# Tuning an antibody Fv against a DUF2007 protein

The target was a DUF2007 domain-containing protein from Streptosporangiales.

Target sequence: MDAIMMLGWLLEHDVNALIRVDAERGGIRPWTFHASGGPQDDRWTVRADAYSAEECLQQVRKALRAHGLDLPEQGS

Starting Fv, numbered sequentially along each of its heavy and light chains: VH: EVQLVESGGGLVQPGGSLRLSCSASGFTFSSYRMHWVRQVPGKGLVWISFTSGSGKRIAYADSVRGRFIISRDNAKNTLYLEMNNLRGEDTAVYYCARDEIYDFDWGQGTLVTVSS VL: DIQLTQSPDSLAVSLGERATINCKSSQSLYKDGMIHQQFNWYQQRPGQPPRLLIHWADERASGVPDRFSGSGFGTDFTLTITSLQAEDVAIYYCQQSYNGLMTFGQGTKLEIK

In silico complex, binder last:
Amino acid sequence: MDAIMMLGWLLEHDVNALIRVDAERGGIRPWTFHASGGPQDDRWTVRADAYSAEECLQQVRKALRAHGLDLPEQGS
Amino acid sequence: EVQLVESGGGLVQPGGSLRLSCSASGFTFSSYRMHWVRQVPGKGLVWISFTSGSGKRIAYADSVRGRFIISRDNAKNTLYLEMNNLRGEDTAVYYCARDEIYDFDWGQGTLVTVSS
Amino acid sequence: DIQLTQSPDSLAVSLGERATINCKSSQSLYKDGMIHQQFNWYQQRPGQPPRLLIHWADERASGVPDRFSGSGFGTDFTLTITSLQAEDVAIYYCQQSYNGLMTFGQGTKLEIK
């Protein structure tokens, strides 16, 4: 699953999300995933910082599963 | 514009009770977690309590658990803090705050003085 | 419970110079590749309520000048103010939050030398 499709899926499930790269943090986990979701009046939040885009997406899936969200696999 | 106005502060004797109010405007009150935070004059910030927008989740700092009761009236856009069995260490400016995930909005505070 | 300890308790810095404030968490905020706790910095000018400067350790809040920056990971966090201005005289607090539960550091007083 690519990042654009993942963000679209998160939008459909009322999750605010962002993926960014910070060139200023080169060599220090420059890939960041950031999300908030759950009940509007009591939202959860999570952040993951990673060394690569691939690691970032692995951490994204793990973080979302901890909040009861299973991203579809590519081709599903 | 978000506005939070605390009231109900004043002088009270040790062992006494006081009820603080925070009137909210400029946003959908029931959609936000709300907090009380206090600050002894000249000292740092100390978190006291929160309530979720619906009132279903509530938590307290250990120092006030069992003596303070947070509540909200979503029909009146008002947050409350009922303070019982007050002690000298409860003397502080009490702030109401709105928990917006990417920002926090603070009131101007109301002073509570616990003194003989 | 997570405790936050700031250093120094106070500092004096000349106008135009760099100020650095540290905050140490009693427990790592990073676990299994994830950070569930928000880590924030607040400014409180004399006679005013606190103002959010930095959220999520390194993200400036709206309207905050870019001379303010945050960094840190795990247990060690830093607020840096470059090109210090007179209006930056304040007490600075670090803070962590998790689903509404909060802890503040003790504060650091910043003065002009």

All structures and effects described here were computed predictions, and none was confirmed by experiment.

## Trial 1: heavy S52H and I101Q, light D32I

With heavy S52H, heavy I101Q and light D32I, the Fv was predicted to bind much more weakly than the starting design, which remained the incumbent, or best design so far. Heavy S52 had rested against target D42, heavy I101 had lain across target S36, R43 and T45, and the backbone of light D32 had hydrogen-bonded to target K62. The variant could not be placed reliably. Histidine may have crowded the target loop, or glutamine may have packed less well than isoleucine.

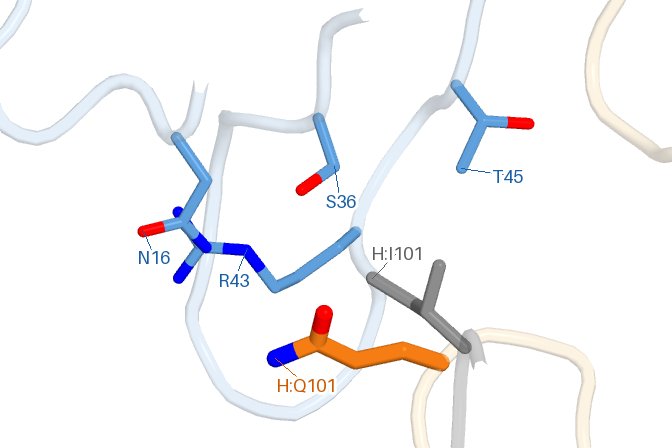
Heavy I101Q is overlaid on the earlier pose near target S36, R43 and T45, with the old side chain gray, the new one orange and target residues blue. In every panel, a dashed line is a polar contact in that particular model; the text counts only contacts that most of the models share.

## Trial 2: heavy S31Y and Y102F

Heavy S31Y and Y102F together decreased predicted affinity sharply, leaving no dependable model of the complex. Heavy S31 had only grazed target Q40 and D41, as heavy Y102 had target N16, H34 and S36. Such faint contacts did not explain so large a loss.

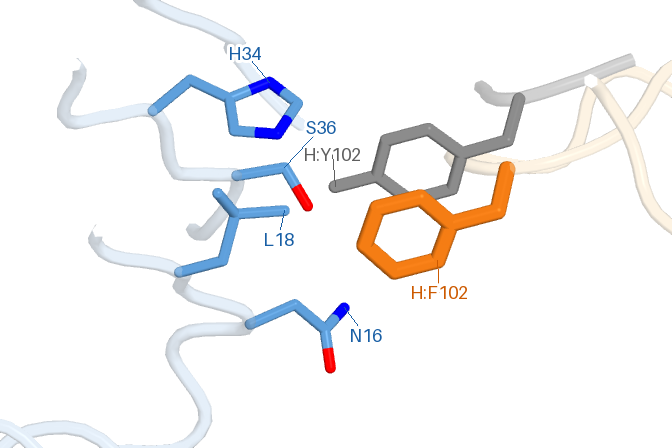
Heavy Y102F is shown with target N16, L18, H34 and S36.

## Trial 3: heavy S31D, light H36L

Pairing heavy S31D with light H36L made the modelled interaction stronger, and this variant became the incumbent. Heavy D31 hydrogen-bonded to and packed against target Q40, whose amide is a natural partner for a carboxylate. Light H36 had leaned on target V46, whereas L36 lay against target R47 and made a backbone hydrogen bond with it, replacing the one from light I35. Heavy I101 lost contact with target S36, and light M34 with target A63. Either mutation could have supplied the gain.

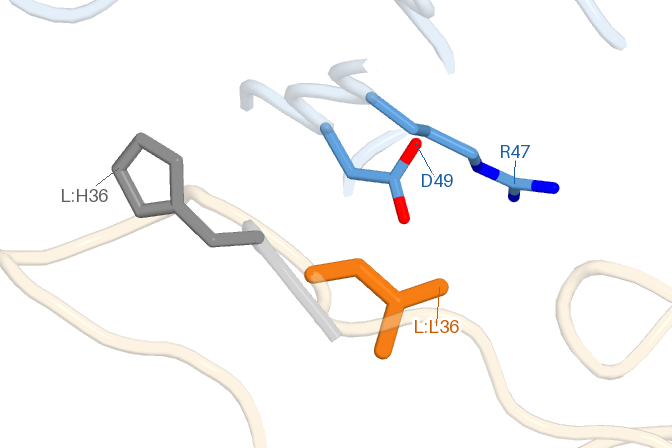
Light H36L is shown near target R47 and D49, with the earlier binder overlaid on the variant's pose.

## Trial 4: heavy S52D, light Y30R

Heavy S52D with light Y30R was expected to reduce affinity greatly. Heavy S52 had sat against target D42, while light Y30 had packed against target D49 and hydrogen-bonded to it. No trustworthy pose emerged. Arginine could in principle suit target D49, so repulsion between the new aspartate and target D42 was the likelier cause.

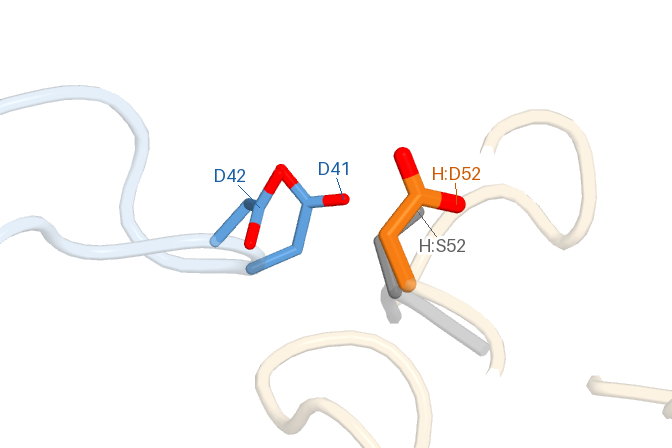
Heavy S52D is overlaid on the earlier pose beside target D41 and D42.

## Trial 5: heavy S30Y, light L36E

After heavy S30Y and light L36E, the modelled interaction became far weaker, and its geometry was uncertain. Heavy S30 had scarcely reached target D41, but light L36 had held target R47 through packing and a backbone hydrogen bond. Glutamate might seem a good match for that arginine, yet target D49 was also nearby and may have repelled it. The bulky tyrosine could also have contributed.

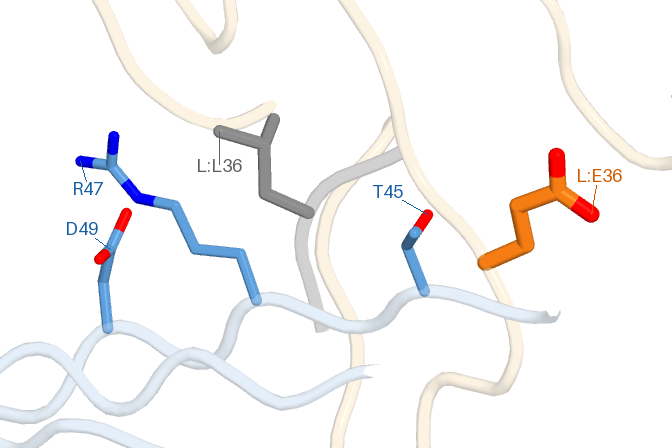
Light L36E is overlaid on the earlier pose near target T45, R47 and D49.

## Trial 6: heavy D31A, light G33N and E59D

The combination of heavy D31A, light G33N and light E59D was predicted to bind much more weakly and gave no reliable pose. Alanine removed the group that had hydrogen-bonded to target Q40, and asparagine added bulk where light G33 had brushed target R29. Light E59 had formed salt bridges with target R20 and R47 and a hydrogen bond with target H34. Aspartate kept the charge but, being a carbon shorter, may have lacked the reach.

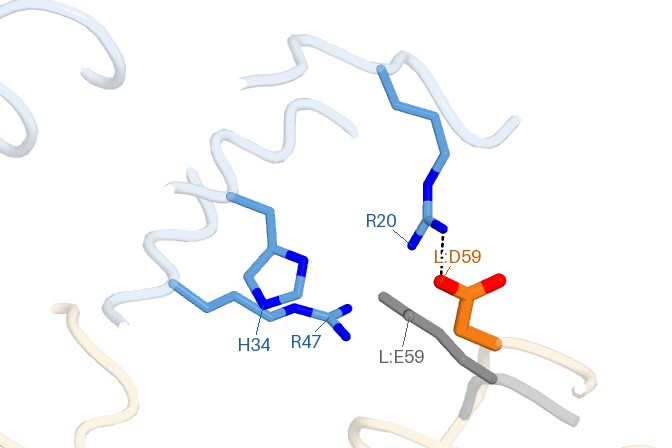
Light E59D is shown with target R20, H34 and R47.

## Trial 7: heavy R33L, light D58L

Heavy R33L and light D58L caused a large decrease in predicted affinity. Heavy R33 had paired with target D42 and hydrogen-bonded to the backbone of target R43, while light D58 had formed salt bridges with target R20 and R47. Leucine can do neither job. Removing complementary charges from both chains plausibly explained why the variant found no convincing placement.

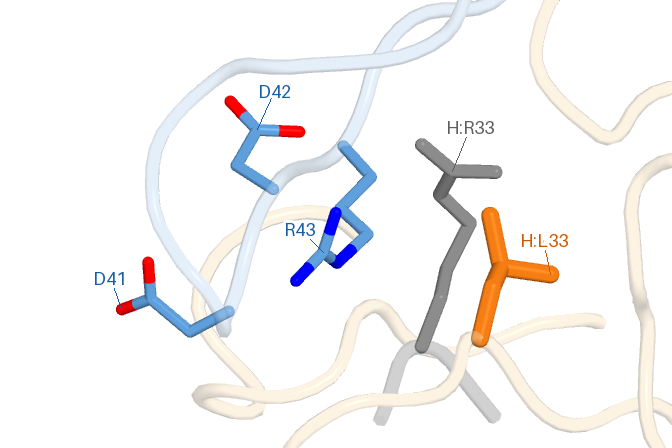
Heavy R33L is shown with target D41, D42 and R43.

## Trial 8: light L36E and D58W

Light L36E and D58W made the modelled interaction weaker. Light W58 lay against target R25 in place of the salt bridges to target R20 and R47, and light E36 made no lasting contact. Light I35 took over packing and backbone bonding to target R47, but hydrogen bonds from light W56 to target R47 and from light E59 to target H34 disappeared. Aromatic packing appeared to be a poor substitute for charge in this arginine-rich patch.

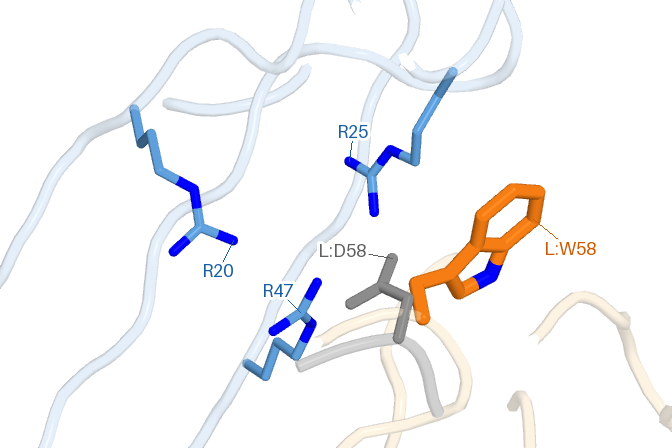
Light D58W is shown among target R20, R25 and R47.

## Trial 9: light Y30T and D58A

Light Y30T together with D58A was expected to reduce affinity. Neither shorter side chain kept a stable contact, so light position 30 let go of target D49 and light position 58 lost its salt bridges. Light I35 again replaced light L36 against target R47. Because alanine adds no bulk, the result suggested that lost charge, more than crowding, was what this trial shared with the previous one.

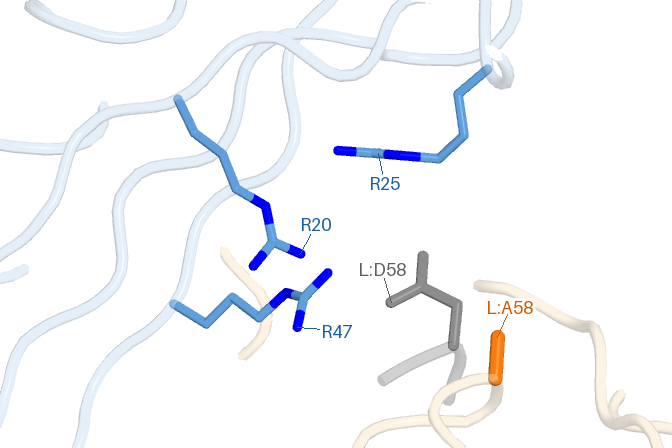
Light D58A is shown among target R20, R25 and R47.

## Trial 10: light M34N and L36H

With light M34N and the reversion L36H, predicted affinity decreased steeply. Light M34 had made a backbone hydrogen bond with target D49 and packed against target E55 and Q59, whereas N34 only hydrogen-bonded to the D49 backbone. Light H36 kept the backbone bond to target R47 without leucine's packing. The pose shifted, and light Y30 also stopped packing against target D49. Hydrogen bonds alone seemed insufficient for this loop once its nonpolar contacts were gone.

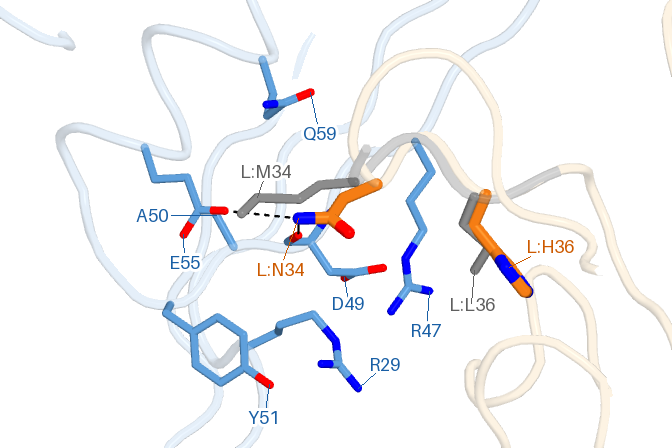
Light M34N and L36H are shown with target R47, D49, E55 and Q59.

## Trial 11: heavy Y32W, light D32N and D58S

The variant carrying heavy Y32W, light D32N and light D58S was predicted to bind more weakly. Heavy W32 and light N32 stayed peripheral, skimming target D41 and Q59 respectively. Light S58 made no persistent contact, so its missing salt bridges were the leading suspect. Heavy Y102 gained contact with target H34 and light I35 took over the backbone bond to target R47, while light Y30 and L36 lost packing.

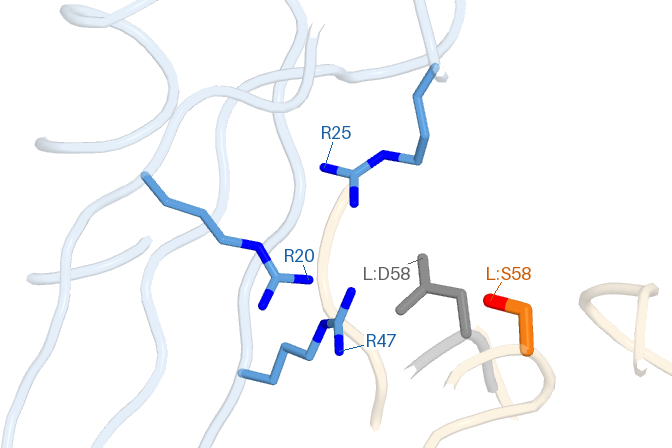
Light D58S is shown among target R20, R25 and R47.

## Trial 12: heavy S54P, light L36R and E59K

Heavy S54P, light L36R and light E59K weakened the modelled interaction drastically, and no credible pose remained. Heavy S54 had hydrogen-bonded to target D41 through its backbone and side chain, and proline has neither an amide hydrogen nor a hydroxyl to offer. The light mutations put positive charges where L36 had met target R47 and E59 had paired with target R20 and R47. Any of these changes could have been damaging.

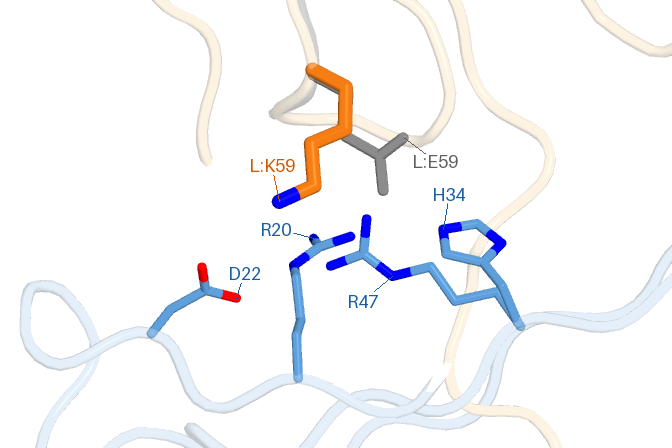
Light E59K is overlaid on the earlier pose near target R20, H34 and R47.

## Trial 13: light M34Y, W56M and E59Y

Light M34Y, W56M and E59Y were expected to reduce affinity severely. Light Y34 kept methionine's contacts and added packing against target A50 and a hydrogen bond to target E55. Light M56, however, no longer covered target T45 and V46 as tryptophan had. Light Y59 touched target L18, R20 and H34 and hydrogen-bonded to R20, but could not form salt bridges. Heavy G53 also lost a hydrogen bond to target D41. Losing the broad ring and the negative charge probably outweighed the added contacts.

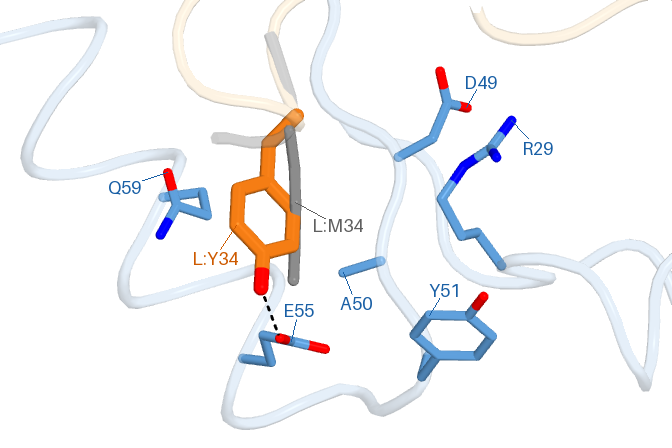
Light M34Y is shown with target D49, A50, E55 and Q59.

## Trial 14: light M34I, I35M and A57I

With light M34I, I35M and A57I, the Fv was predicted to bind more tightly, and all three mutations joined the incumbent. Light I34 settled against the target helix at K62 and A63, instead of E55 and Q59. Light I35 had touched target V46 and A48, whereas M35 packed against target R47 and bonded to its backbone. Light I57 also reached R47, where alanine had made no regular contact.

Light L36 moved from target R47 to V46, light Q38 met target T45, and light Y30 lost its packing against target D49. The nonpolar side chains may have fitted better along the hydrocarbon stems of target R47 and K62, although no single mutation could be credited.

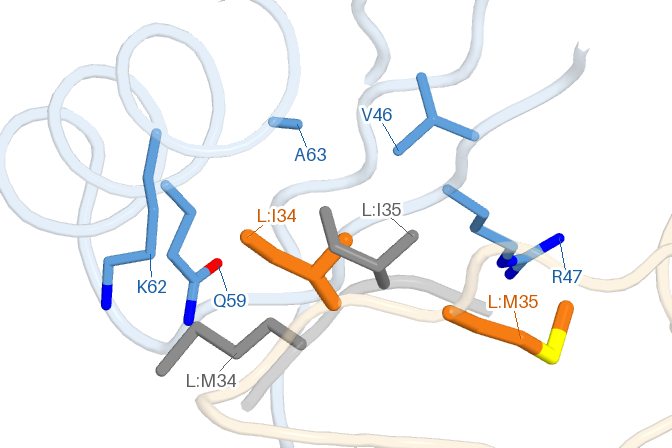
Light M34I and I35M are shown near target V46, R47, K62 and A63, with the earlier binder overlaid on the variant's pose.

## Trial 15: heavy Y32H and G53R, light D58F

Heavy Y32H, heavy G53R and light D58F greatly decreased predicted affinity and left the binding arrangement unresolved. Heavy Y32 had been marginal, but the backbone of heavy G53 had hydrogen-bonded to target D41, a close approach that arginine might obstruct. Phenylalanine also removed the charge with which light D58 had engaged target R20, R25 and R47.

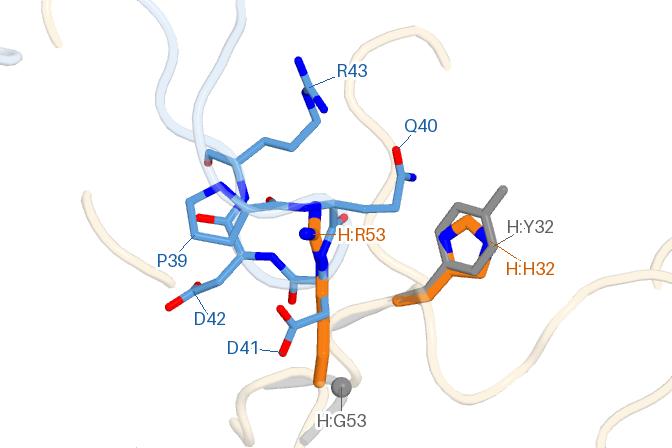
Heavy G53R and Y32H are overlaid on the earlier pose near target Q40, D41 and D42.

## Trial 16: heavy Y102N, light Y30R

Heavy Y102N with light Y30R was expected to enhance affinity, and both were carried into the incumbent. Heavy N102 gave up tyrosine's hydrogen bond to target S36 and found no steady replacement. Light R30 turned a hydrogen bond with target D49 into a salt bridge, though it also approached the positive charge of target R47. The new pairing may have helped, but the mutations were not tested separately. Since light Y30R was tolerated here, heavy S52D looked more likely to have caused the loss in trial 4.

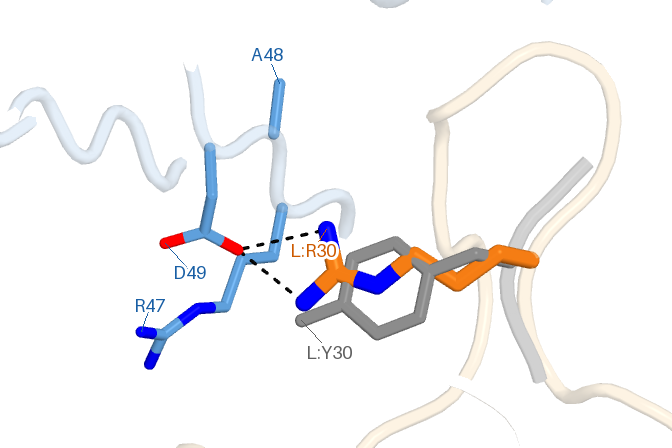
Light Y30R is shown with target R47, A48 and D49.

## Trial 17: heavy D31N, light R30Y and I57V

Heavy D31N, light R30Y and light I57V left predicted affinity essentially unchanged, so the incumbent was kept. Heavy N31 still touched target Q40, light V57 still met target R47, and light Y30 hydrogen-bonded to and packed against target D49. Light D32 and I34 gained contacts with target Q59, and light G33 with target D49. Meanwhile light L36 lost a hydrogen bond to target T45, and light W56 its packing against target R47. The salt bridge to target D49 thus seemed replaceable, although opposing effects may have cancelled.

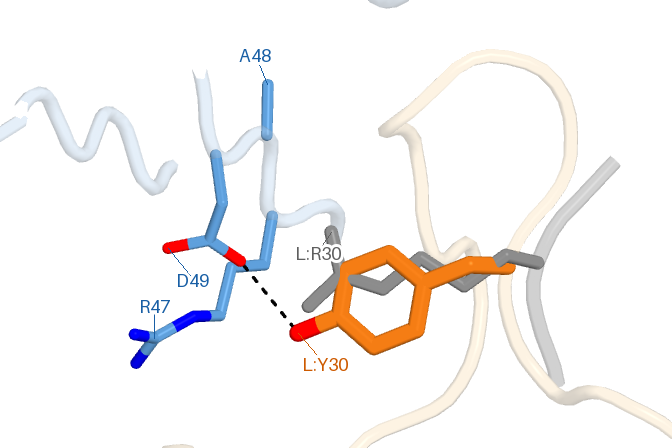
Light R30Y is shown with target R47, A48 and D49.

## The resulting design

The best design came from trial 16 and was predicted to bind far more tightly than the start, with a confidently modelled interface. It carried heavy S31D and Y102N, and light Y30R, M34I, I35M, H36L and A57I.

Final sequence: VH: EVQLVESGGGLVQPGGSLRLSCSASGFTFSDYRMHWVRQVPGKGLVWISFTSGSGKRIAYADSVRGRFIISRDNAKNTLYLEMNNLRGEDTAVYYCARDEINDFDWGQGTLVTVSS VL: DIQLTQSPDSLAVSLGERATINCKSSQSLRKDGIMLQQFNWYQQRPGQPPRLLIHWIDERASGVPDRFSGSGFGTDFTLTITSLQAEDVAIYYCQQSYNGLMTFGQGTKLEIK

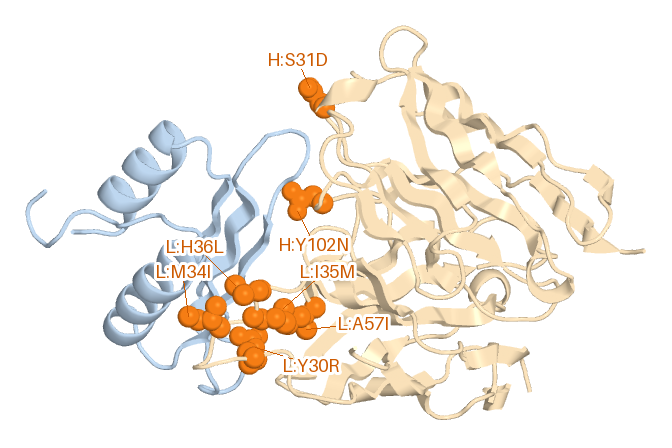
The whole final complex is shown with the target pale blue, the binder pale orange and side chains that differ from the start as orange spheres.

## What this target wanted from a binder

The predictions favored complementary charges at two sites. At the target's acidic D41 and D42 loop, heavy R33 and R57 supplied salt bridges, while small, neutral heavy S52, G53 and S54 allowed close packing and hydrogen bonding. At target R20 and R47, acidic light D58 and E59 were preferred. Every variant that replaced either acid had lower predicted affinity, although each also carried other mutations.

Along the target strand from T45 to R47 and the neighboring helix, the models favored nonpolar side chains: heavy I101, light I34, M35, L36 and I57, and the broad ring of light W56, supported by backbone hydrogen bonds. There appeared to be more freedom elsewhere, with aspartate or asparagine at heavy 31, arginine or tyrosine at light 30, and valine as an alternative at light 57.

As far as combined mutations could show, the predictions argued against bulk, negative charge or proline at heavy 52 to 54, against charged residues at light 36, and against neutralizing, shortening or reversing the acids that faced the target's arginines.